The target was the antibiotic biosynthesis monooxygenase of a Rhodothermaceae bacterium.

Target sequence: MLIRIVRLTLQPDATKSFEELFQAAAPKIRQMQGCKRLELWVDSTSTNIFTTYSEWESESSLKSYRESDLFKETWAEVKPLFAAPAMAYSYYLAQLNR

Starting nanobody, numbered sequentially like the target: QVQLVESGGGLVQSGDSLRLSCTASGRIFIIPSMGWYRQAPGKRRELVADINTLGDTKYADSVKGRFTISRDNTKDTVYLQMNSLKPEDTAVYYCNARSPTRRYEYWGKGTQVTVSS

The predicted pose of the binder on its target:
Amino acid sequence: MLIRIVRLTLQPDATKSFEELFQAAAPKIRQMQGCKRLELWVDSTSTNIFTTYSEWESESSLKSYRESDLFKETWAEVKPLFAAPAMAYSYYLAQLNR
Amino acid sequence: QVQLVESGGGLVQSGDSLRLSCTASGRIFIIPSMGWYRQAPGKRRELVADINTLGDTKYADSVKGRFTISRDNTKDTVYLQMNSLKPEDTAVYYCNARSPTRRYEYWGKGTQVTVSS
Repeated sequence: MLIRIVRLTLQPDATKSFEELFQAAAPKIRQMQGCKRLELWVDSTSTNIFTTYSEWESESSLKSYRESDLFKETWAEVKPLFAAPAMAYSYYLAQLNR
Repeated sequence: QVQLVESGGGLVQSGDSLRLSCTASGRIFIIPSMGWYRQAPGKRRELVADINTLGDTKYADSVKGRFTISRDNTKDTVYLQMNSLKPEDTAVYYCNARSPTRRYEYWGKGTQVTVSS
């Protein structure tokens, strides 16, 4: 299980457009092979900062999504809304005491 | 390429109801925002109703309380329920579909609605 975190800092006046865009894309992203979970988090203090949390079956599943027309179209829509470059990280759950 | 196909137009009497539908097909990657516009002879095209991907709706003042827009997100289909129709509602009704940032926008060919008194 691969965890993908993407932190997005949006222009202050773009928050509504981003929420609309997430709802436009999220049902389609959840249908991608290997997508196990997708959530949108809003920063507790800054309403223009969002985090997408997603879980993928494998690195291959995430790579296939990121190479898809769905991703390319979604990114083309969201990128003009940024106030700062997106920050993205991938994780595995640490296997402690096992 | 996206195509919009409207249906449900026709000739009705004042006070009648009609239900319009529009289905988007083709290379649709994300769920579009959708709406209805109308144009009567000699007039400019005007917004009738719009629904975004969050479910927020917007109506022209002249149709508030009589018309209801709704959508089926699983079918890329939008509906316009038109109640208490008036002769002033006579127009060609156009379906519109767009991306949230308007990077893309598509129009249907229109469906005629005629309301006789």

All structures and binding outcomes described here were computed, and none was measured.

Trial 1 changed leucine 54 to tyrosine in the nanobody's CDR2, and the predicted effect was strongly negative. Leu54 had rested against target Lys16, Glu19, Glu20 and Gln23, all on a helical stretch. The variant could not be placed reliably, so its contacts were unknown. A large, rigid ring may have fitted poorly among these side chains.

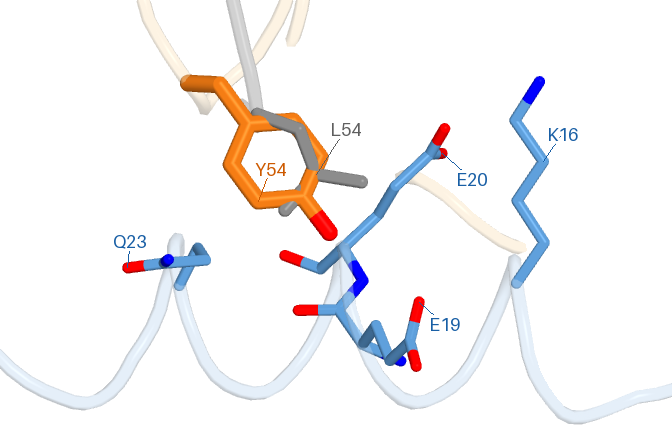
Leucine 54 to tyrosine near target Lys16, Glu19, Glu20 and Gln23, with the old side chain gray, the new one orange and target residues blue. Only one of the repeated predictions is pictured each time, with dashes for its possible hydrogen bonds; only those that persist from model to model count as bonds in the text.

In trial 2, threonine 53 to serine in CDR2 gave a predicted loss. Thr53 had hydrogen-bonded to the backbone of target Glu20 and touched Gln23 and Ala24, whereas serine kept only Ala24. The nanobody also lost its Asn52 hydrogen bond to Glu20, its Leu54 contact with Glu19 and its Asp56 salt bridge with Lys16. Threonine's methyl group may have helped seat the whole loop.

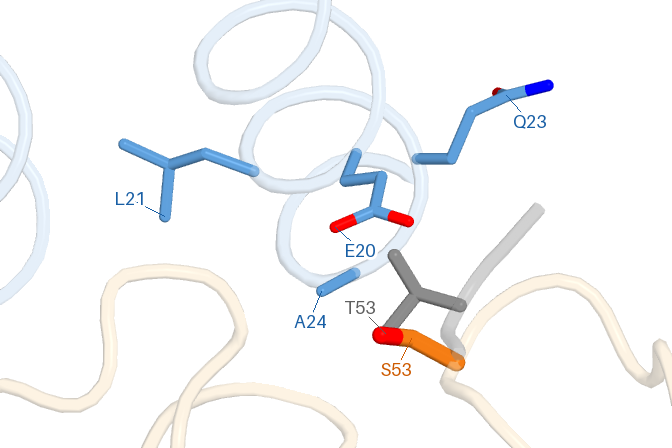
Threonine 53 to serine, with target Glu20, Leu21, Gln23 and Ala24.

Trial 3, isoleucine 30 to valine in CDR1, was predicted to destabilize the complex greatly. Ile30 had reached target Ala24, Ala25 and Glu77. Valine, a carbon shorter, kept the alanines but missed Glu77, while nanobody Thr53 parted from Gln23 and Leu54 from Glu19. With the surrounding loops as they then stood, the extra reach appeared to matter.

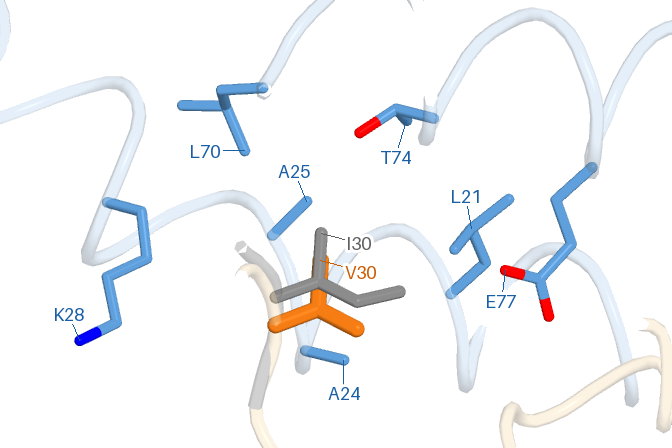
Isoleucine 30 to valine, with target Leu21, Ala24, Ala25 and Glu77 among the residues drawn.

Trial 4 changed leucine 54 to phenylalanine, for a predicted loss. The ring kept leucine's contacts with target Glu19, Glu20 and Gln23 but not Lys16, which also lost its salt bridge to nanobody Asp56. As with tyrosine, the result suggested that hydrophobic bulk could not substitute for leucine's shape.

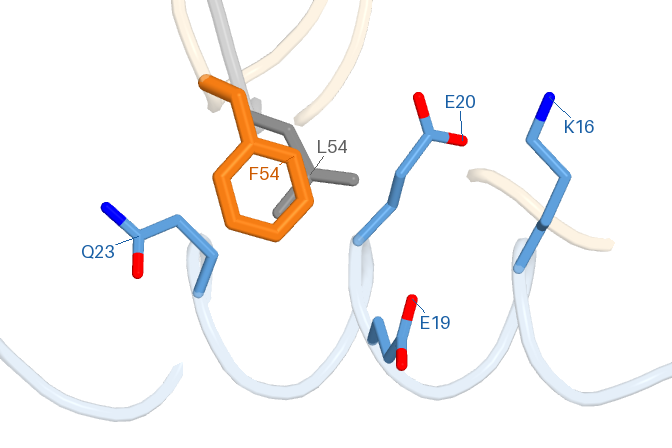
Leucine 54 to phenylalanine, with target Lys16, Glu19, Glu20 and Gln23.

For trial 5, arginine 103 to methionine in CDR3, the predicted loss was large. Arg103 had formed a salt bridge with target Glu73 and lain along Ala76 and Glu77. No dependable binding arrangement emerged for the variant. Methionine is long and flexible but neutral, so the missing charge beside these glutamates was a plausible cause.

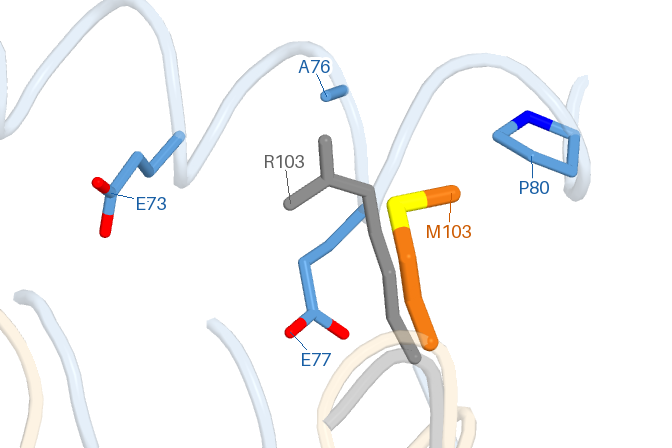
Arginine 103 to methionine, with target Glu73, Ala76, Glu77 and Pro80.

Trial 6 combined isoleucine 31 to phenylalanine in CDR1 with proline 100 to tryptophan in CDR3, and was predicted to destabilize the complex severely. Ile31 had touched target Ala24 and Pro27, with a backbone-to-backbone hydrogen bond to Ala24, and Pro100 had sat against Glu20 and Leu21. The variant's position was uncertain. Either ring might have crowded the interface, but their effects could not be separated.

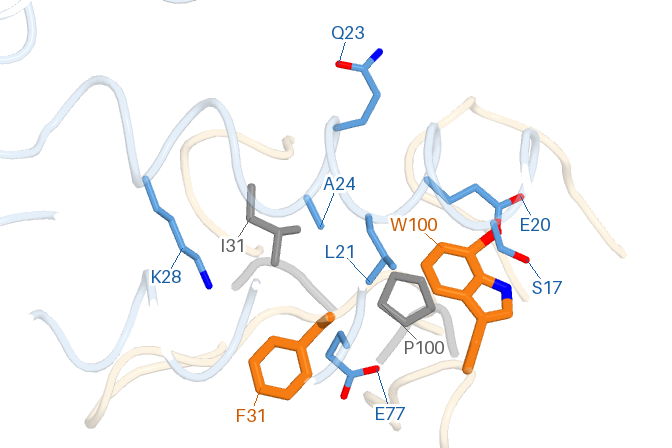
Proline 100 to tryptophan and isoleucine 31 to phenylalanine, with target residues including Glu20, Leu21 and Ala24.

Arginine 103 to leucine, in trial 7, had a strongly negative predicted effect. Leucine preserved the contacts with target Ala76 and Glu77, and nanobody Ile30 gained one with Glu73, but the salt bridge to Glu73 was gone. Together with the methionine result, this suggested that nonpolar contact did not compensate for arginine's charged tip.

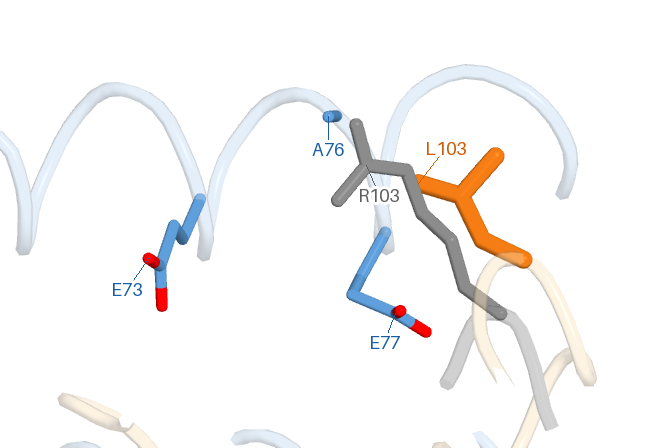
Arginine 103 to leucine, with target Glu73, Ala76 and Glu77.

Trial 8 paired isoleucine 30 to leucine with threonine 53 to histidine and produced a large predicted loss. Leu30 kept target Ala24 and Ala25 but traded Glu77 for Glu73. His53 retained threonine's interactions and leaned further onto Glu20. Meanwhile, nanobody Asn52 lost both its hydrogen bond and its contact with Glu20, and Leu54 lost Glu19. Histidine may have displaced its neighbors, although neither edit was tested alone.

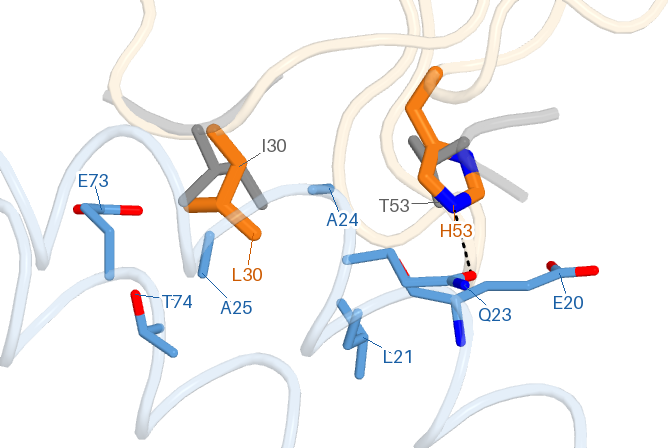
Isoleucine 30 to leucine and threonine 53 to histidine, with target residues including Glu20, Ala24, Ala25 and Glu73.

In trial 9, asparagine 52 to methionine in CDR2 accompanied arginine 103 to lysine, and the predicted effect was sharply negative. The variant had no trustworthy placement. Methionine could not reproduce Asn52's hydrogen bond to target Glu20, while lysine kept a positive charge for Glu73 but with a shorter reach. The pairing left open whether lysine alone would have been tolerated.

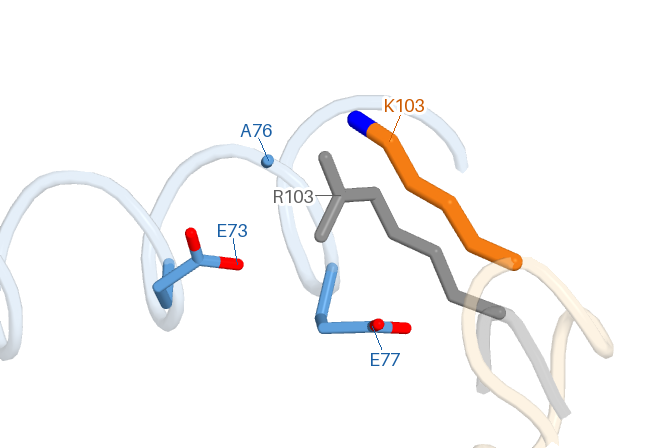
Arginine 103 to lysine, with target Glu73, Ala76 and Glu77.

Trial 10 changed leucine 54 to lysine, which was predicted to destabilize the complex greatly. A positive charge might have seemed suited to target Glu19 and Glu20, but the site also included Lys16, and the complex could not be modelled with confidence. Leucine's compact, branched shape probably mattered more here than charge pairing.

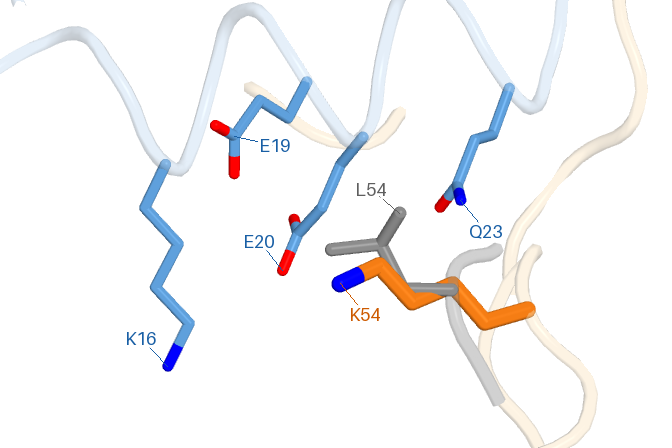
Leucine 54 to lysine, with target Lys16, Glu19, Glu20 and Gln23.

Trial 11 made the edits aspartate 56 to glycine in CDR2 and arginine 103 to threonine, with a large predicted loss. These removed the charges that had formed salt bridges with target Lys16 and Glu73, respectively. The resulting arrangement was unreliable. Since other neutral replacements of Arg103 had been costly on their own, the trial said little about Asp56.

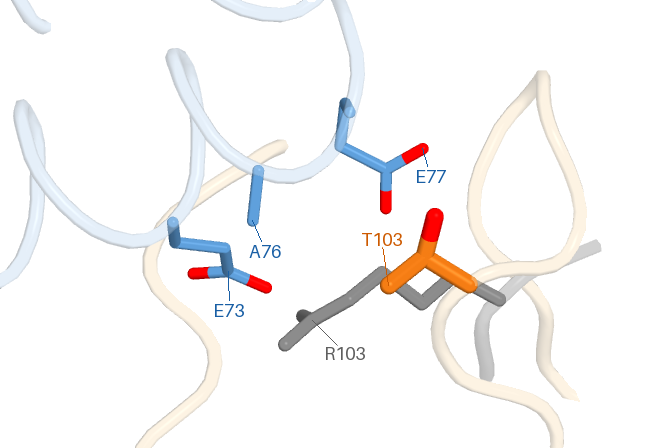
Arginine 103 to threonine, with target Glu73, Ala76 and Glu77.

Isoleucine 31 to glycine and threonine 101 to serine in CDR3 made up trial 12, whose predicted effect was strongly negative. Glycine removed the side chain that had met target Ala24 and Pro27. Serine kept a hydroxyl but lacked the methyl group of Thr101, which had hydrogen-bonded to Glu77 and touched Leu81. With no reliable model, lost packing and looser loops remained only possible explanations.

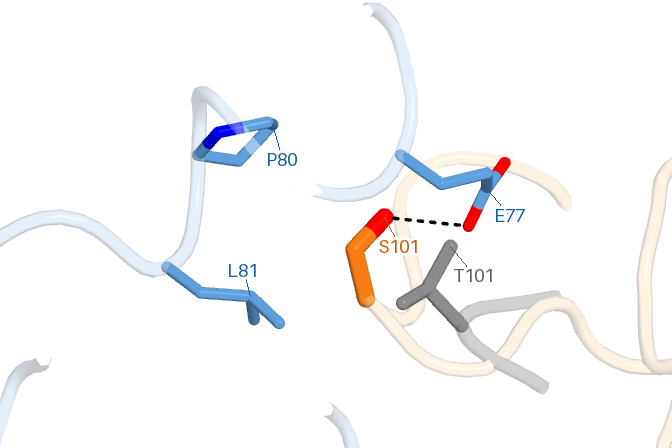
Threonine 101 to serine, with target Glu77, Pro80 and Leu81.

Trial 13 combined asparagine 52 to aspartate with arginine 103 to tyrosine and was predicted to destabilize the complex severely. Aspartate put a negative charge where Asn52 had hydrogen-bonded to target Glu20, and tyrosine removed the charge that had paired with Glu73. Both edits plausibly worsened the match to an acidic surface, but the uncertain structure could not confirm this.

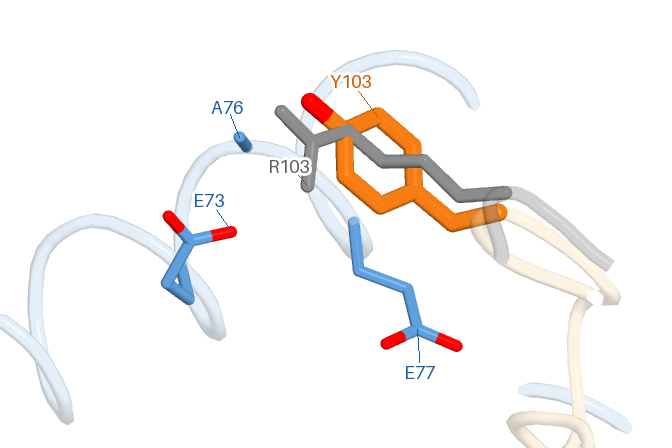
Arginine 103 to tyrosine, with target Glu73, Ala76 and Glu77.

In trial 14, tyrosine 104 to serine in CDR3 gave a predicted loss. Tyr104 had only grazed target Glu77, whereas serine hydrogen-bonded to it. CDR1 contacts also shifted: nanobody Ile28 and Ile30 met Leu70 and Pro32 met Glu20, but Phe29 left Asp69 and Glu73. The new interactions apparently did not repay the loss of Phe29's seat.

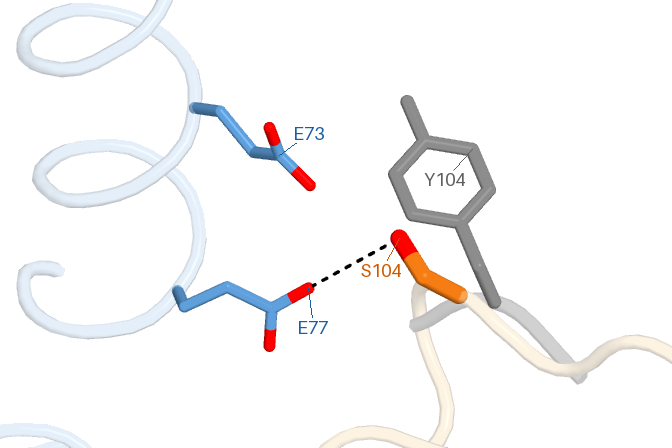
Tyrosine 104 to serine, with target Glu73 and Glu77.

Trial 15 joined leucine 54 to methionine with serine 99 to arginine in CDR3, and the predicted loss was large. Methionine removed leucine's branching beside target Lys16 and Glu19. Arginine offered a charge complementary to Glu77 but was far bulkier than Ser99, which had hydrogen-bonded to that residue. The variant's placement was unresolved, as was each edit's share of the loss.

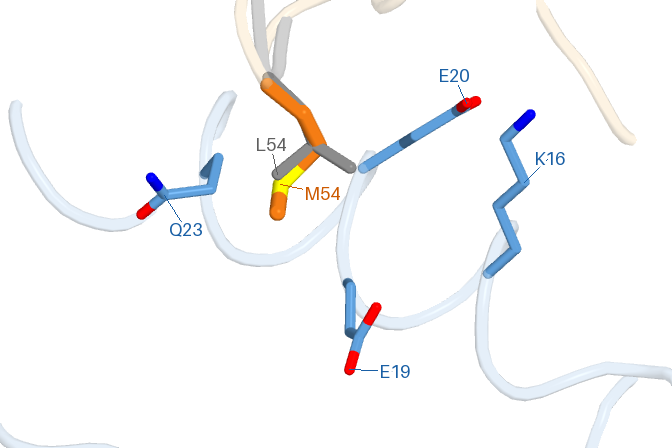
Leucine 54 to methionine, with target Lys16, Glu19, Glu20 and Gln23.

Trial 16 combined proline 32 to valine in CDR1 with proline 100 to leucine, and was predicted to stabilize the complex. Pro32 had made no consistent contact, but Val32 settled against target Glu20 and Leu21, Pro100's former partners. Leu100 reached Ser17 and Leu81 and hydrogen-bonded to Glu77 through its backbone, which, unlike proline's, has an amide hydrogen to donate. Nanobody Ile30 traded Ala24 for Leu21, and Thr101 gained a contact with Glu77 as Arg103 lost one. Better filling around Leu21 and the new bond may both have helped, though neither edit was isolated. Both were carried forward in the new incumbent.

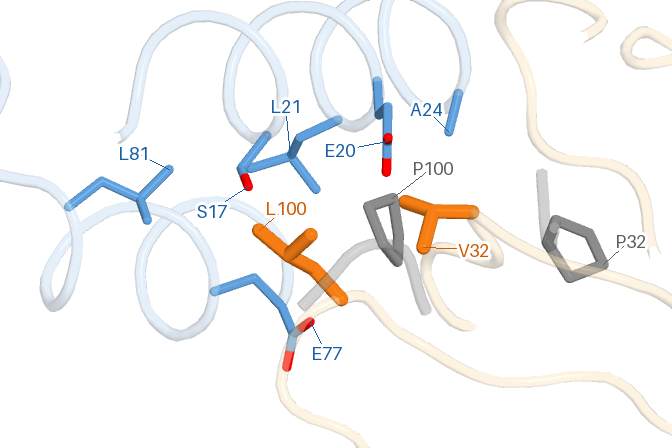
Proline 100 to leucine and proline 32 to valine, with target Ser17, Glu20, Leu21, Ala24, Glu77 and Leu81.

Trial 17 applied isoleucine 30 to valine to this incumbent and gave a predicted gain. Ile30 had by then been touching target Leu21, Ala25 and Thr74; valine gave up Ala25 and added Glu73 and Glu77. Nanobody Phe29 gained Lys28, Leu100 moved from Leu81 to Leu21, and Leu54 lost Gln23. A close approach of like charges between nanobody Asp56 and target Glu20 also disappeared. The contrast with trial 3 suggested that replacing the prolines had reshaped the site to suit a smaller side chain. Val30 was kept in the incumbent.

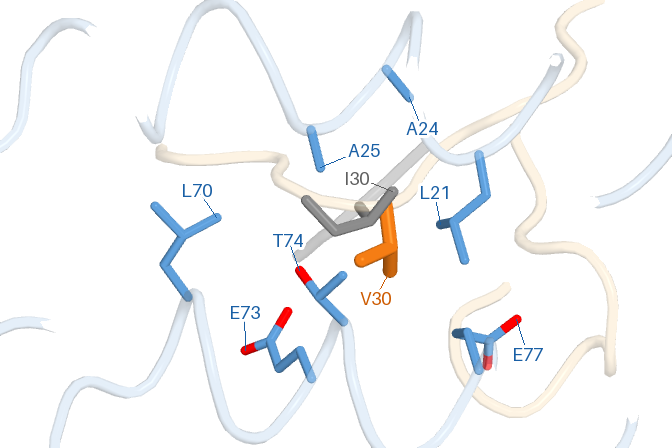
Isoleucine 30 to valine, with target residues including Leu21, Ala25, Glu73, Thr74 and Glu77.

Trial 18 changed isoleucine 31 to tyrosine, and the predicted effect was negative. Both side chains only brushed target Ala24. Nanobody Phe29 gained a backbone hydrogen bond to Lys28, and Thr53 and Leu54 reached Gln23, but Val30 and Ser99 no longer pressed against Glu77. The local contacts did not explain the loss, which may have arisen indirectly at Glu77.

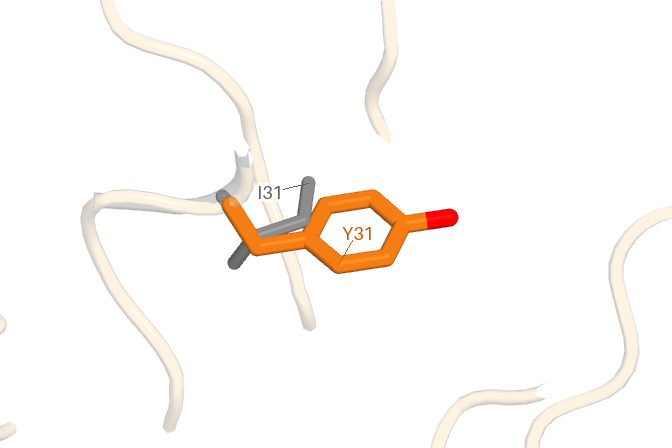
Isoleucine 31 to tyrosine, with no target residue near enough to be drawn.

The best design overall was the incumbent from trial 17, carrying Val30, Val32 and Leu100. It showed a large predicted gain over the starting nanobody, and its interface was modelled with confidence.

Final sequence: QVQLVESGGGLVQSGDSLRLSCTASGRIFVIVSMGWYRQAPGKRRELVADINTLGDTKYADSVKGRFTISRDNTKDTVYLQMNSLKPEDTAVYYCNARSLTRRYEYWGKGTQVTVSS

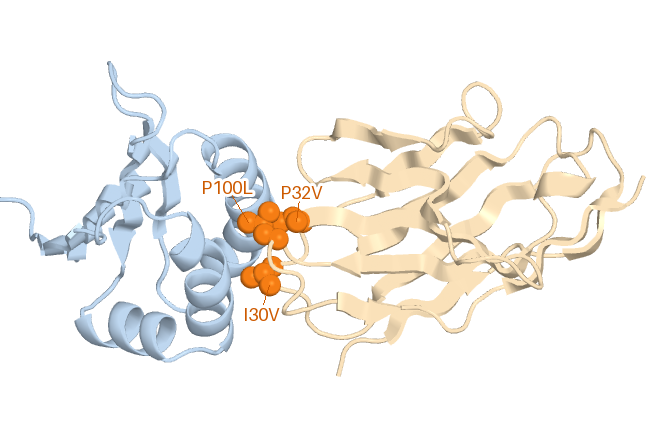
The final complex, with the target pale blue, the nanobody pale orange and side chains that differ from the start as orange spheres.

On this helical target surface, the predictions favored a nonpolar center flanked by polar interactions. Aliphatic side chains at nanobody positions 30, 32 and 100 gathered around target Leu21, with valine preferred at 30 only after the prolines at 32 and 100 had been replaced. Phe29 covered target Lys28, Asp69, Leu70 and Glu73, beside a backbone hydrogen bond from nanobody Ile28 to Lys28.

Target Glu77 took hydrogen bonds from the small hydroxyl residues Ser99 and Thr101 and from the backbones at 100 and 101. Target Glu20 was held by the neutral amide of Asn52 and, through its backbone, by Thr53. Leucine was preferred at 54, next to an Asp56 that paired with target Lys16. Tyr104 lay against target Glu73. Arginine was favored at 103 in the starting design, although its salt bridge was not among the final contacts.

The predictions disfavored aromatic residues or lysine at 54, serine at 53 or 104, tyrosine at 31 and neutral replacements at 103. Edits at 52, 56, 99 and 101 were tried only in pairs, so the case for retaining those residues rested mainly on their modelled contacts.